Minibinder design against a Shewanella adenosylcobalamin biosynthesis protein

The target is the bifunctional adenosylcobalamin biosynthesis protein from Shewanella, an enzyme of coenzyme B12 synthesis. All structures and outcomes here are computed predictions, and none comes from an experiment.

Target sequence: MISLFIGGARSGKSGLAEAFITAQAQGEPIIYVATAEAAPSMQQRIALHQQRRPKEWAVIEEPYALVDVLLDNSDVNQWIIIDCLTLWLTNHLIAASDLKQQIARLIYGLQRTNANIVLVSTETGLGLIPDDEMSQQFVIASGELHQAVATCADNVIFCQANLANVLKGRDYFELTSNAAQAQLTLEALC

Starting design, 66 residues: MESLEELLRRLREFVKFLARVLGIASPEELPDLRAEVVEERRGGRYRVRWYMRDDDVVFVLTPRLR

The predicted pose of the binder on its target:
Amino acid sequence: MISLFIGGARSGKSGLAEAFITAQAQGEPIIYVATAEAAPSMQQRIALHQQRRPKEWAVIEEPYALVDVLLDNSDVNQWIIIDCLTLWLTNHLIAASDLKQQIARLIYGLQRTNANIVLVSTETGLGLIPDDEMSQQFVIASGELHQAVATCADNVIFCQANLANVLKGRDYFELTSNAAQAQLTLEALC
Amino acid sequence: MESLEELLRRLREFVKFLARVLGIASPEELPDLRAEVVEERRGGRYRVRWYMRDDDVVFVLTPRLR
């Protein structure tokens, strides 16, 4: 299952995506993919995070080769959350990668993996677009990335004000209420 | 061939946009751009990596041998 979470700055998209994967995985293994390169101080923070959630959420730092993560962890019971595609695309833009080729490789991995994938990305096309060439190139590539991912995704959720608006797929509340459904089932038996 | 100064100017313009998109800073609180040039090479090409650190955006520029 592939789910895409898109939202603006401070939209709640990461929190909503984390709640979604937690509810869906139901104790199955989760990998958190960090797409930002770790600074020395960031490495210490990552270690502290692993201590708080050691066995539930493995962490992989992969700024560039997301396709390798998708193919190397291709188990049907595996859950992978990528936070975020915005930083991943930024990494490739700054490195002067071929963005169309990198998007195509990511889509190939999404189509080949047997894992369940949650993707977090930032909406960049609804605001003012700066006139510099690099920012314009980024906004165009980001829009193309989101269209390509949405085509192969089962769910597309637009996040605003910490609320989930389903653009494609099942209702977010239905998908995140597995823990609530389990609790209601237990109560009914009583 | 892009000079080091031109590369840094492009990166500065983009980082202002990126900071707003990611919600890292208000316009008055834009992060300082820092560049760590491992080795400066006149007319050379650079491999650029970047990361975010507290209040800074740091670019690491390494000369390319190719």

The site is a largely nonpolar surface formed by two helical stretches of the target, one bearing T86, L87, T90, N91, L93 and I94, the other M134, S135, F138 and V139. Around it lie T122 and loops that include G8 to R10, E37 to A39, and T124 to D132. The starting binder meets it with helix 1 and strands 2 and 3. Each variant is made from the best design so far and compared with it.

1. L11V is expected to leave affinity about the same. Binder L11, in helix 1, has no steady contact with the target, while the shorter valine rests against target M134. This new nonpolar contact brings no evident benefit, and leucine stays.

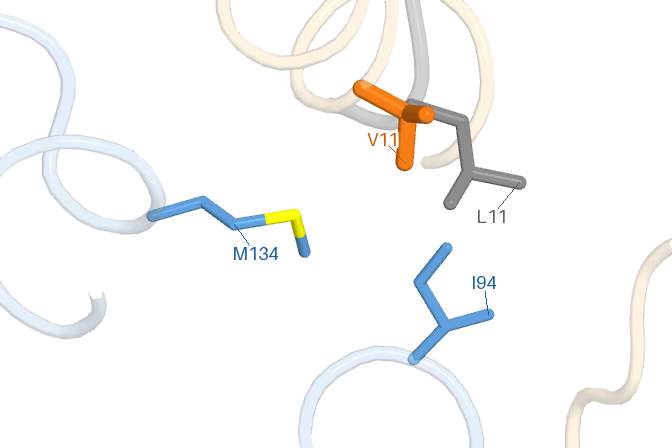
L11V beside target I94 and M134, with the old side chain in gray, the new one in orange and target residues in blue. Here and below, any dashes link polar atoms that lie close in one sampled model; the discussion ignores those that don't recur across predictions.

2. W50Q makes the binder less likely to bind, by the model. On strand 2, the tryptophan lies against target L87, T90 and I94 and hydrogen-bonds to N91. With glutamine, no reliable placement of the binder emerges. Glutamine can form hydrogen bonds too, so the missing ingredient is probably the broad nonpolar ring. W50 is retained.

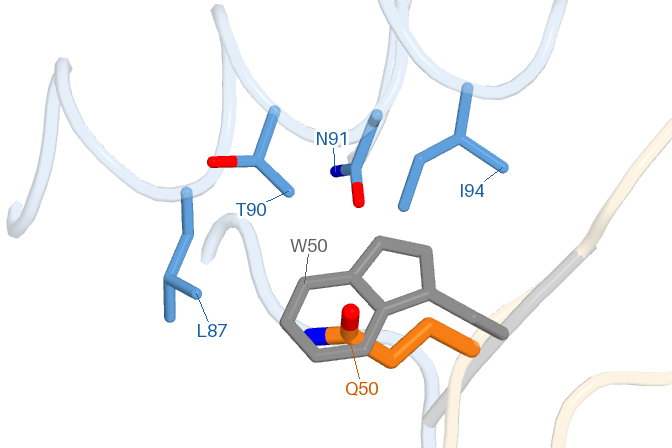
W50Q with target L87, T90, N91 and I94.

3. L18I is expected to enhance affinity. The leucine in helix 1 touches target T90, and isoleucine keeps that contact while also reaching F138. The two side chains are the same size, but isoleucine branches nearer the backbone, which may fit the space between these target residues more closely. This variant becomes the best design so far.

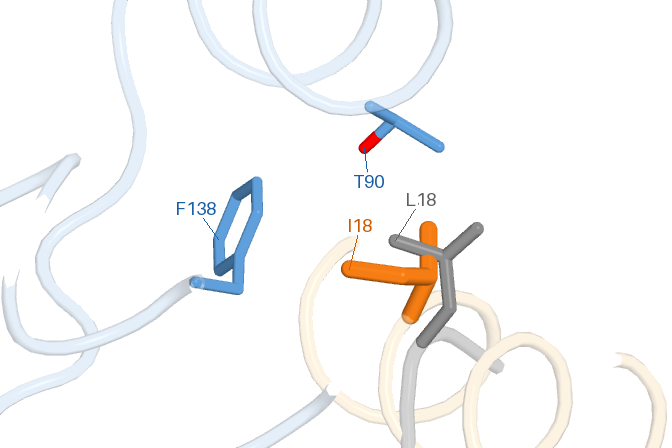
L18I with target T90 and F138.

4. With Y51F, predicted affinity hardly moves. The tyrosine on strand 2 lies along target E37, A38, A39 and P40, whereas phenylalanine, lacking the hydroxyl, meets only E37. The wider contact with this edge of the site seems to contribute little. The mutation is not kept.

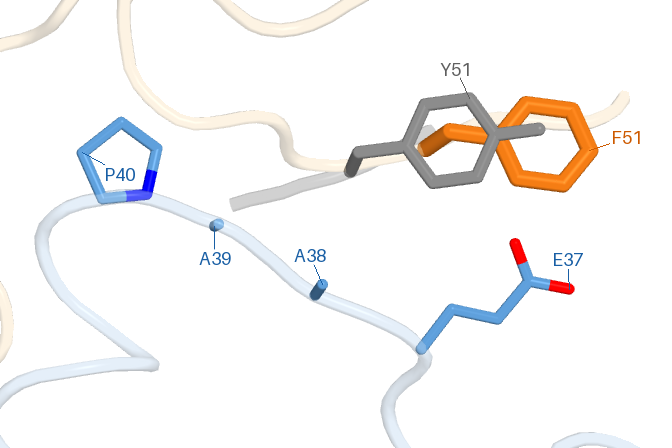
Y51F with target E37, A38, A39 and P40.

5. L22I is about as likely to bind as the best design so far, by the model. Both isomers, in helix 1, sit against target T86 and L87. The change in branching gains no new partner here, and L22 remains.

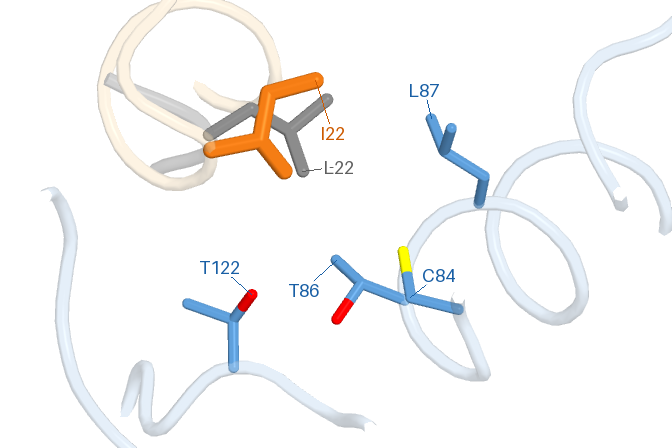
L22I with target C84, T86, L87 and T122.

6. No real change in affinity is predicted for R20K. At this helix 1 position, arginine and lysine alike only graze target A9. The swap preserves the positive charge and disturbs little, so R20 is left in place.

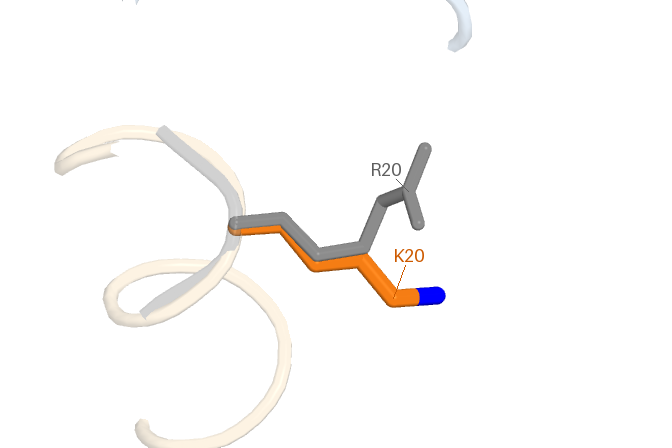
R20K, with no target residue near enough to be drawn.

7. P63A is expected to enhance affinity greatly. The proline, on strand 3, has no stable target contact and the alanine merely brushes I94, but the binder as a whole shifts. Binder F59 now meets target L87, binder L61 meets I94, and binder R20 hydrogen-bonds to the backbone of L128. Meanwhile strand 2 gives up ground, as V48 leaves target I94 and W50 leaves L87 and T90. Proline restricts the backbone and lacks an amide hydrogen, so replacing it plausibly lets strand 3 settle against the target. The best design so far now carries L18I and P63A.

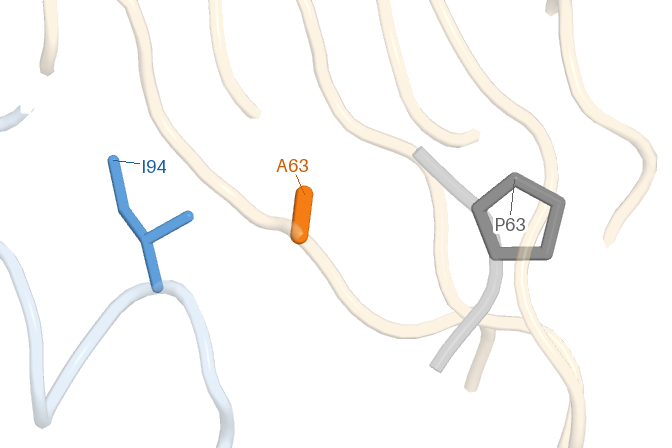
P63A near target I94, with the old binder laid onto the new pose.

8. L22E leaves the modelled likelihood of binding essentially unchanged. The leucine contacts target T86 and L87. Glutamate keeps T86, loses L87 and hydrogen-bonds to T122, while binder L61 picks up target T90. The new interactions may offset the lost packing, with the nearby threonine hydroxyl accommodating a charged group. The variant is set aside.

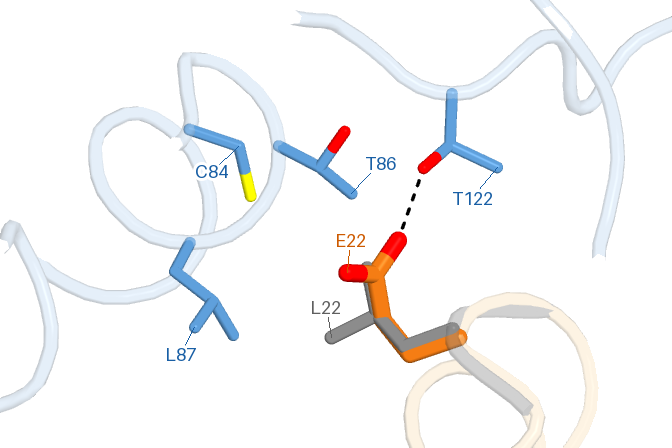
L22E with target C84, T86, L87 and T122.

9. D56A is expected to reduce affinity sharply. Neither side chain at this strand 3 position contacts the target steadily, yet the pose moves. Contacts of the starting design return: binder V48 with target I94, W50 with L87, and a salt bridge from R49 to E37. Strand 3 loses the packing of F59 on target L87 and L61 on I94, along with the backbone hydrogen bond between binder R64 and I94. The aspartate may help shape the start of the strand, though the contacts do not show how. D56 stays.

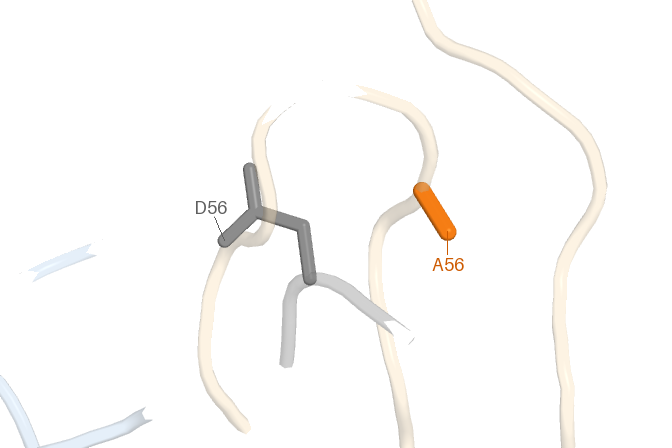
D56A, with the old binder laid onto the new pose and no target residue close enough to draw.

10. For E40R, the model finds binding neither more nor less likely. Binder position 40, on strand 1, makes no lasting target contact with either residue, which probably explains why reversing its charge matters so little. The mutation is not carried forward.

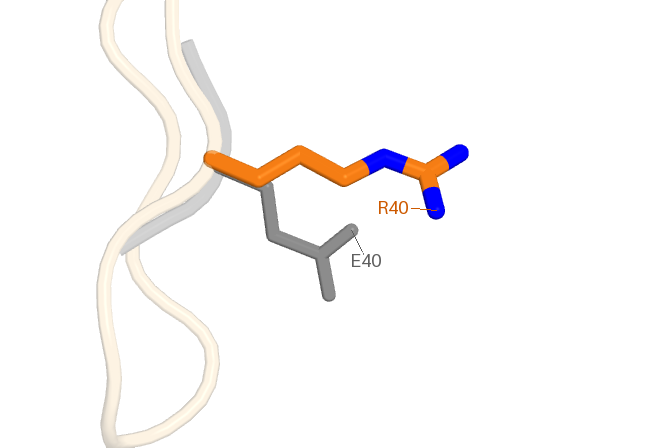
E40R, with no target residue within drawing distance.

11. I18Y is far less likely to bind, by the model. In the current pose, isoleucine touches only target F138. Tyrosine contacts L87, T90 and F138 and hydrogen-bonds to T90, and binder F17 also gains F138. However, binder L11 loses target I94, F59 loses L87, and the backbone bond from R64 to I94 disappears. The bulky ring probably crowds out strand 3, at a cost its own contacts cannot repay. I18 is kept.

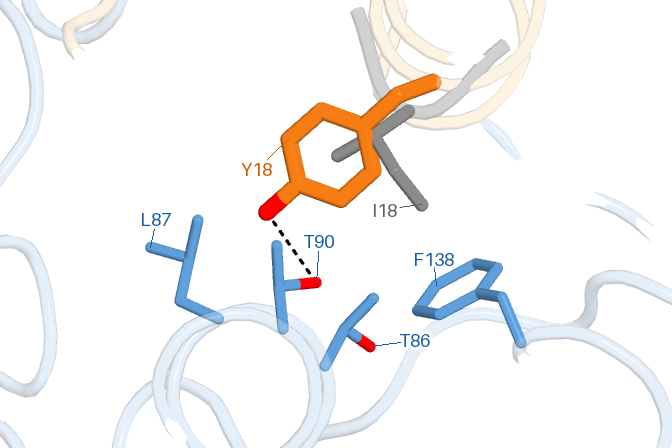
I18Y with target T86, L87, T90 and F138.

12. A large drop in affinity is predicted for F14E. The phenylalanine in helix 1 nestles among target T90, L93, I94, M134, S135 and F138, bridging both helical stretches. With glutamate, the model cannot settle on a bound arrangement. Removing the ring and putting a charge into this mostly nonpolar pocket would both be costly, so the result suggests that F14 is an anchor. It remains in the design.

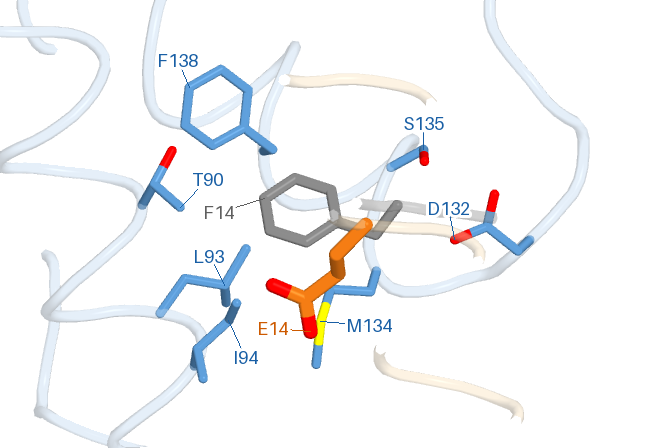
F14E laid onto the earlier design's pose, with target T90, L93, I94, D132, M134, S135 and F138.

13. L7M has no appreciable effect on expected affinity. Neither leucine nor methionine, early in helix 1, engages the target consistently, and both are nonpolar and similar in size. The best design so far is unchanged.

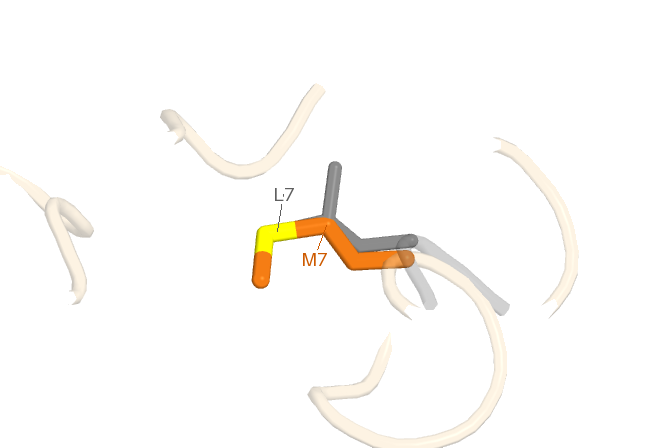
L7M, with no target residue close enough to be shown.

14. I18M is expected to reduce affinity substantially. Methionine touches target F138 just as isoleucine does, and the only contact lost is between binder R64 and target A96. That hardly accounts for so large an effect. One reading, consistent with leucine and tyrosine at this position, is that the space favors a compact side chain branched near the backbone. Isoleucine stays.

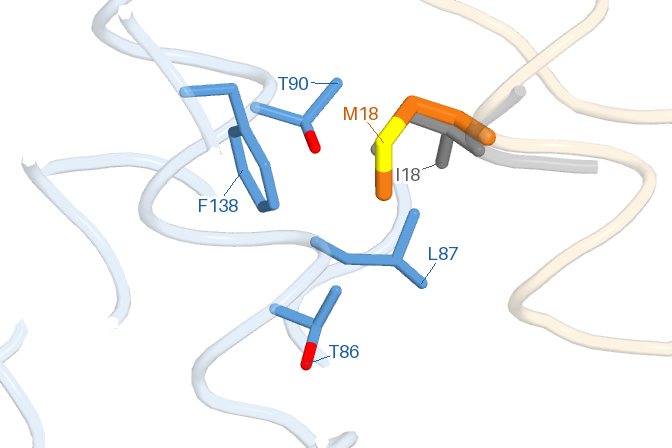
I18M with target T86, L87, T90 and F138.

15. L22I, now made with P63A present, again leaves predicted affinity about level. Isoleucine preserves the leucine's contacts with target T86 and L87, and neighboring binder V21 gains a backbone hydrogen bond with target A9. That bond gives no clear advantage, and the mutation is not adopted.

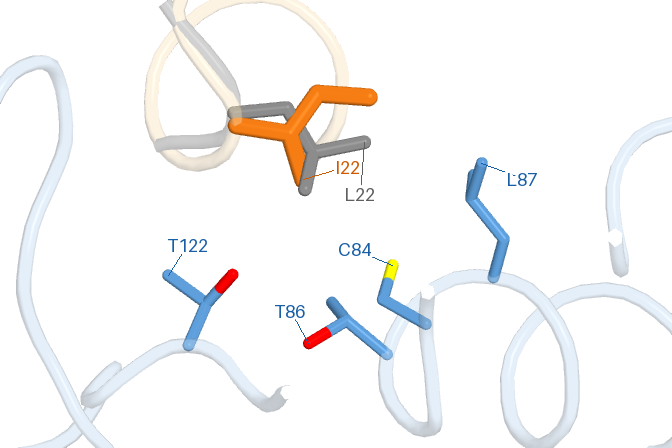
L22I with target C84, T86, L87 and T122.

The best design overall carries L18I and P63A. It is far more likely to bind than the starting design, by the model, and its interface is predicted with confidence.

Final design: MESLEELLRRLREFVKFIARVLGIASPEELPDLRAEVVEERRGGRYRVRWYMRDDDVVFVLTARLR

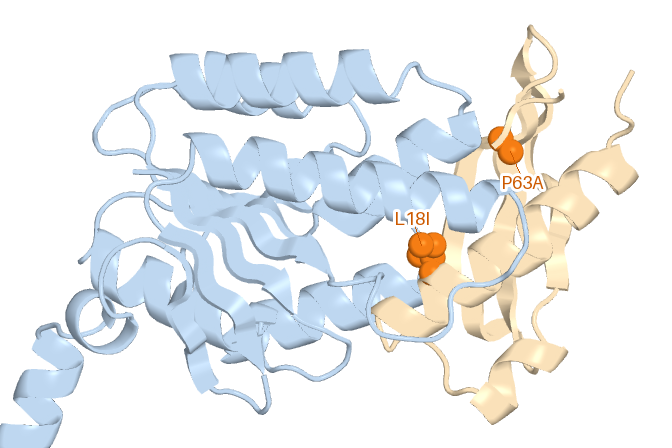
The final complex, with the target in pale blue, the binder in pale orange and the side chains that differ from the start as orange spheres.

The predictions favor a binder that covers the target's nonpolar surface with helix 1 and sets strand 3 alongside. On the helix, they favor an aromatic ring at binder position 14, between the target's helical stretches, and isoleucine at 18, against target F138. Binder L11, F17 and V21 extend the packing, and R20 bonds to the backbone of target L128. Position 22 is more permissive, accepting leucine, isoleucine or glutamate.

On strand 3, the favored pose places nonpolar F59 and L61 against target L87 and I94, with hydrogen bonds from binder T62 to target E37 and from the backbone of binder R64 to that of I94. It goes with alanine at 63 and aspartate at 56, although neither makes a substantial contact itself.

The changes to avoid, by these predictions, are glutamate at binder position 14, tyrosine or methionine at 18, alanine at 56 and a return to proline at 63. Glutamine at 50 is also disfavored, though it is examined only before the pose shifts. Added contacts are a poor guide to predicted affinity when they come at the expense of strand 3.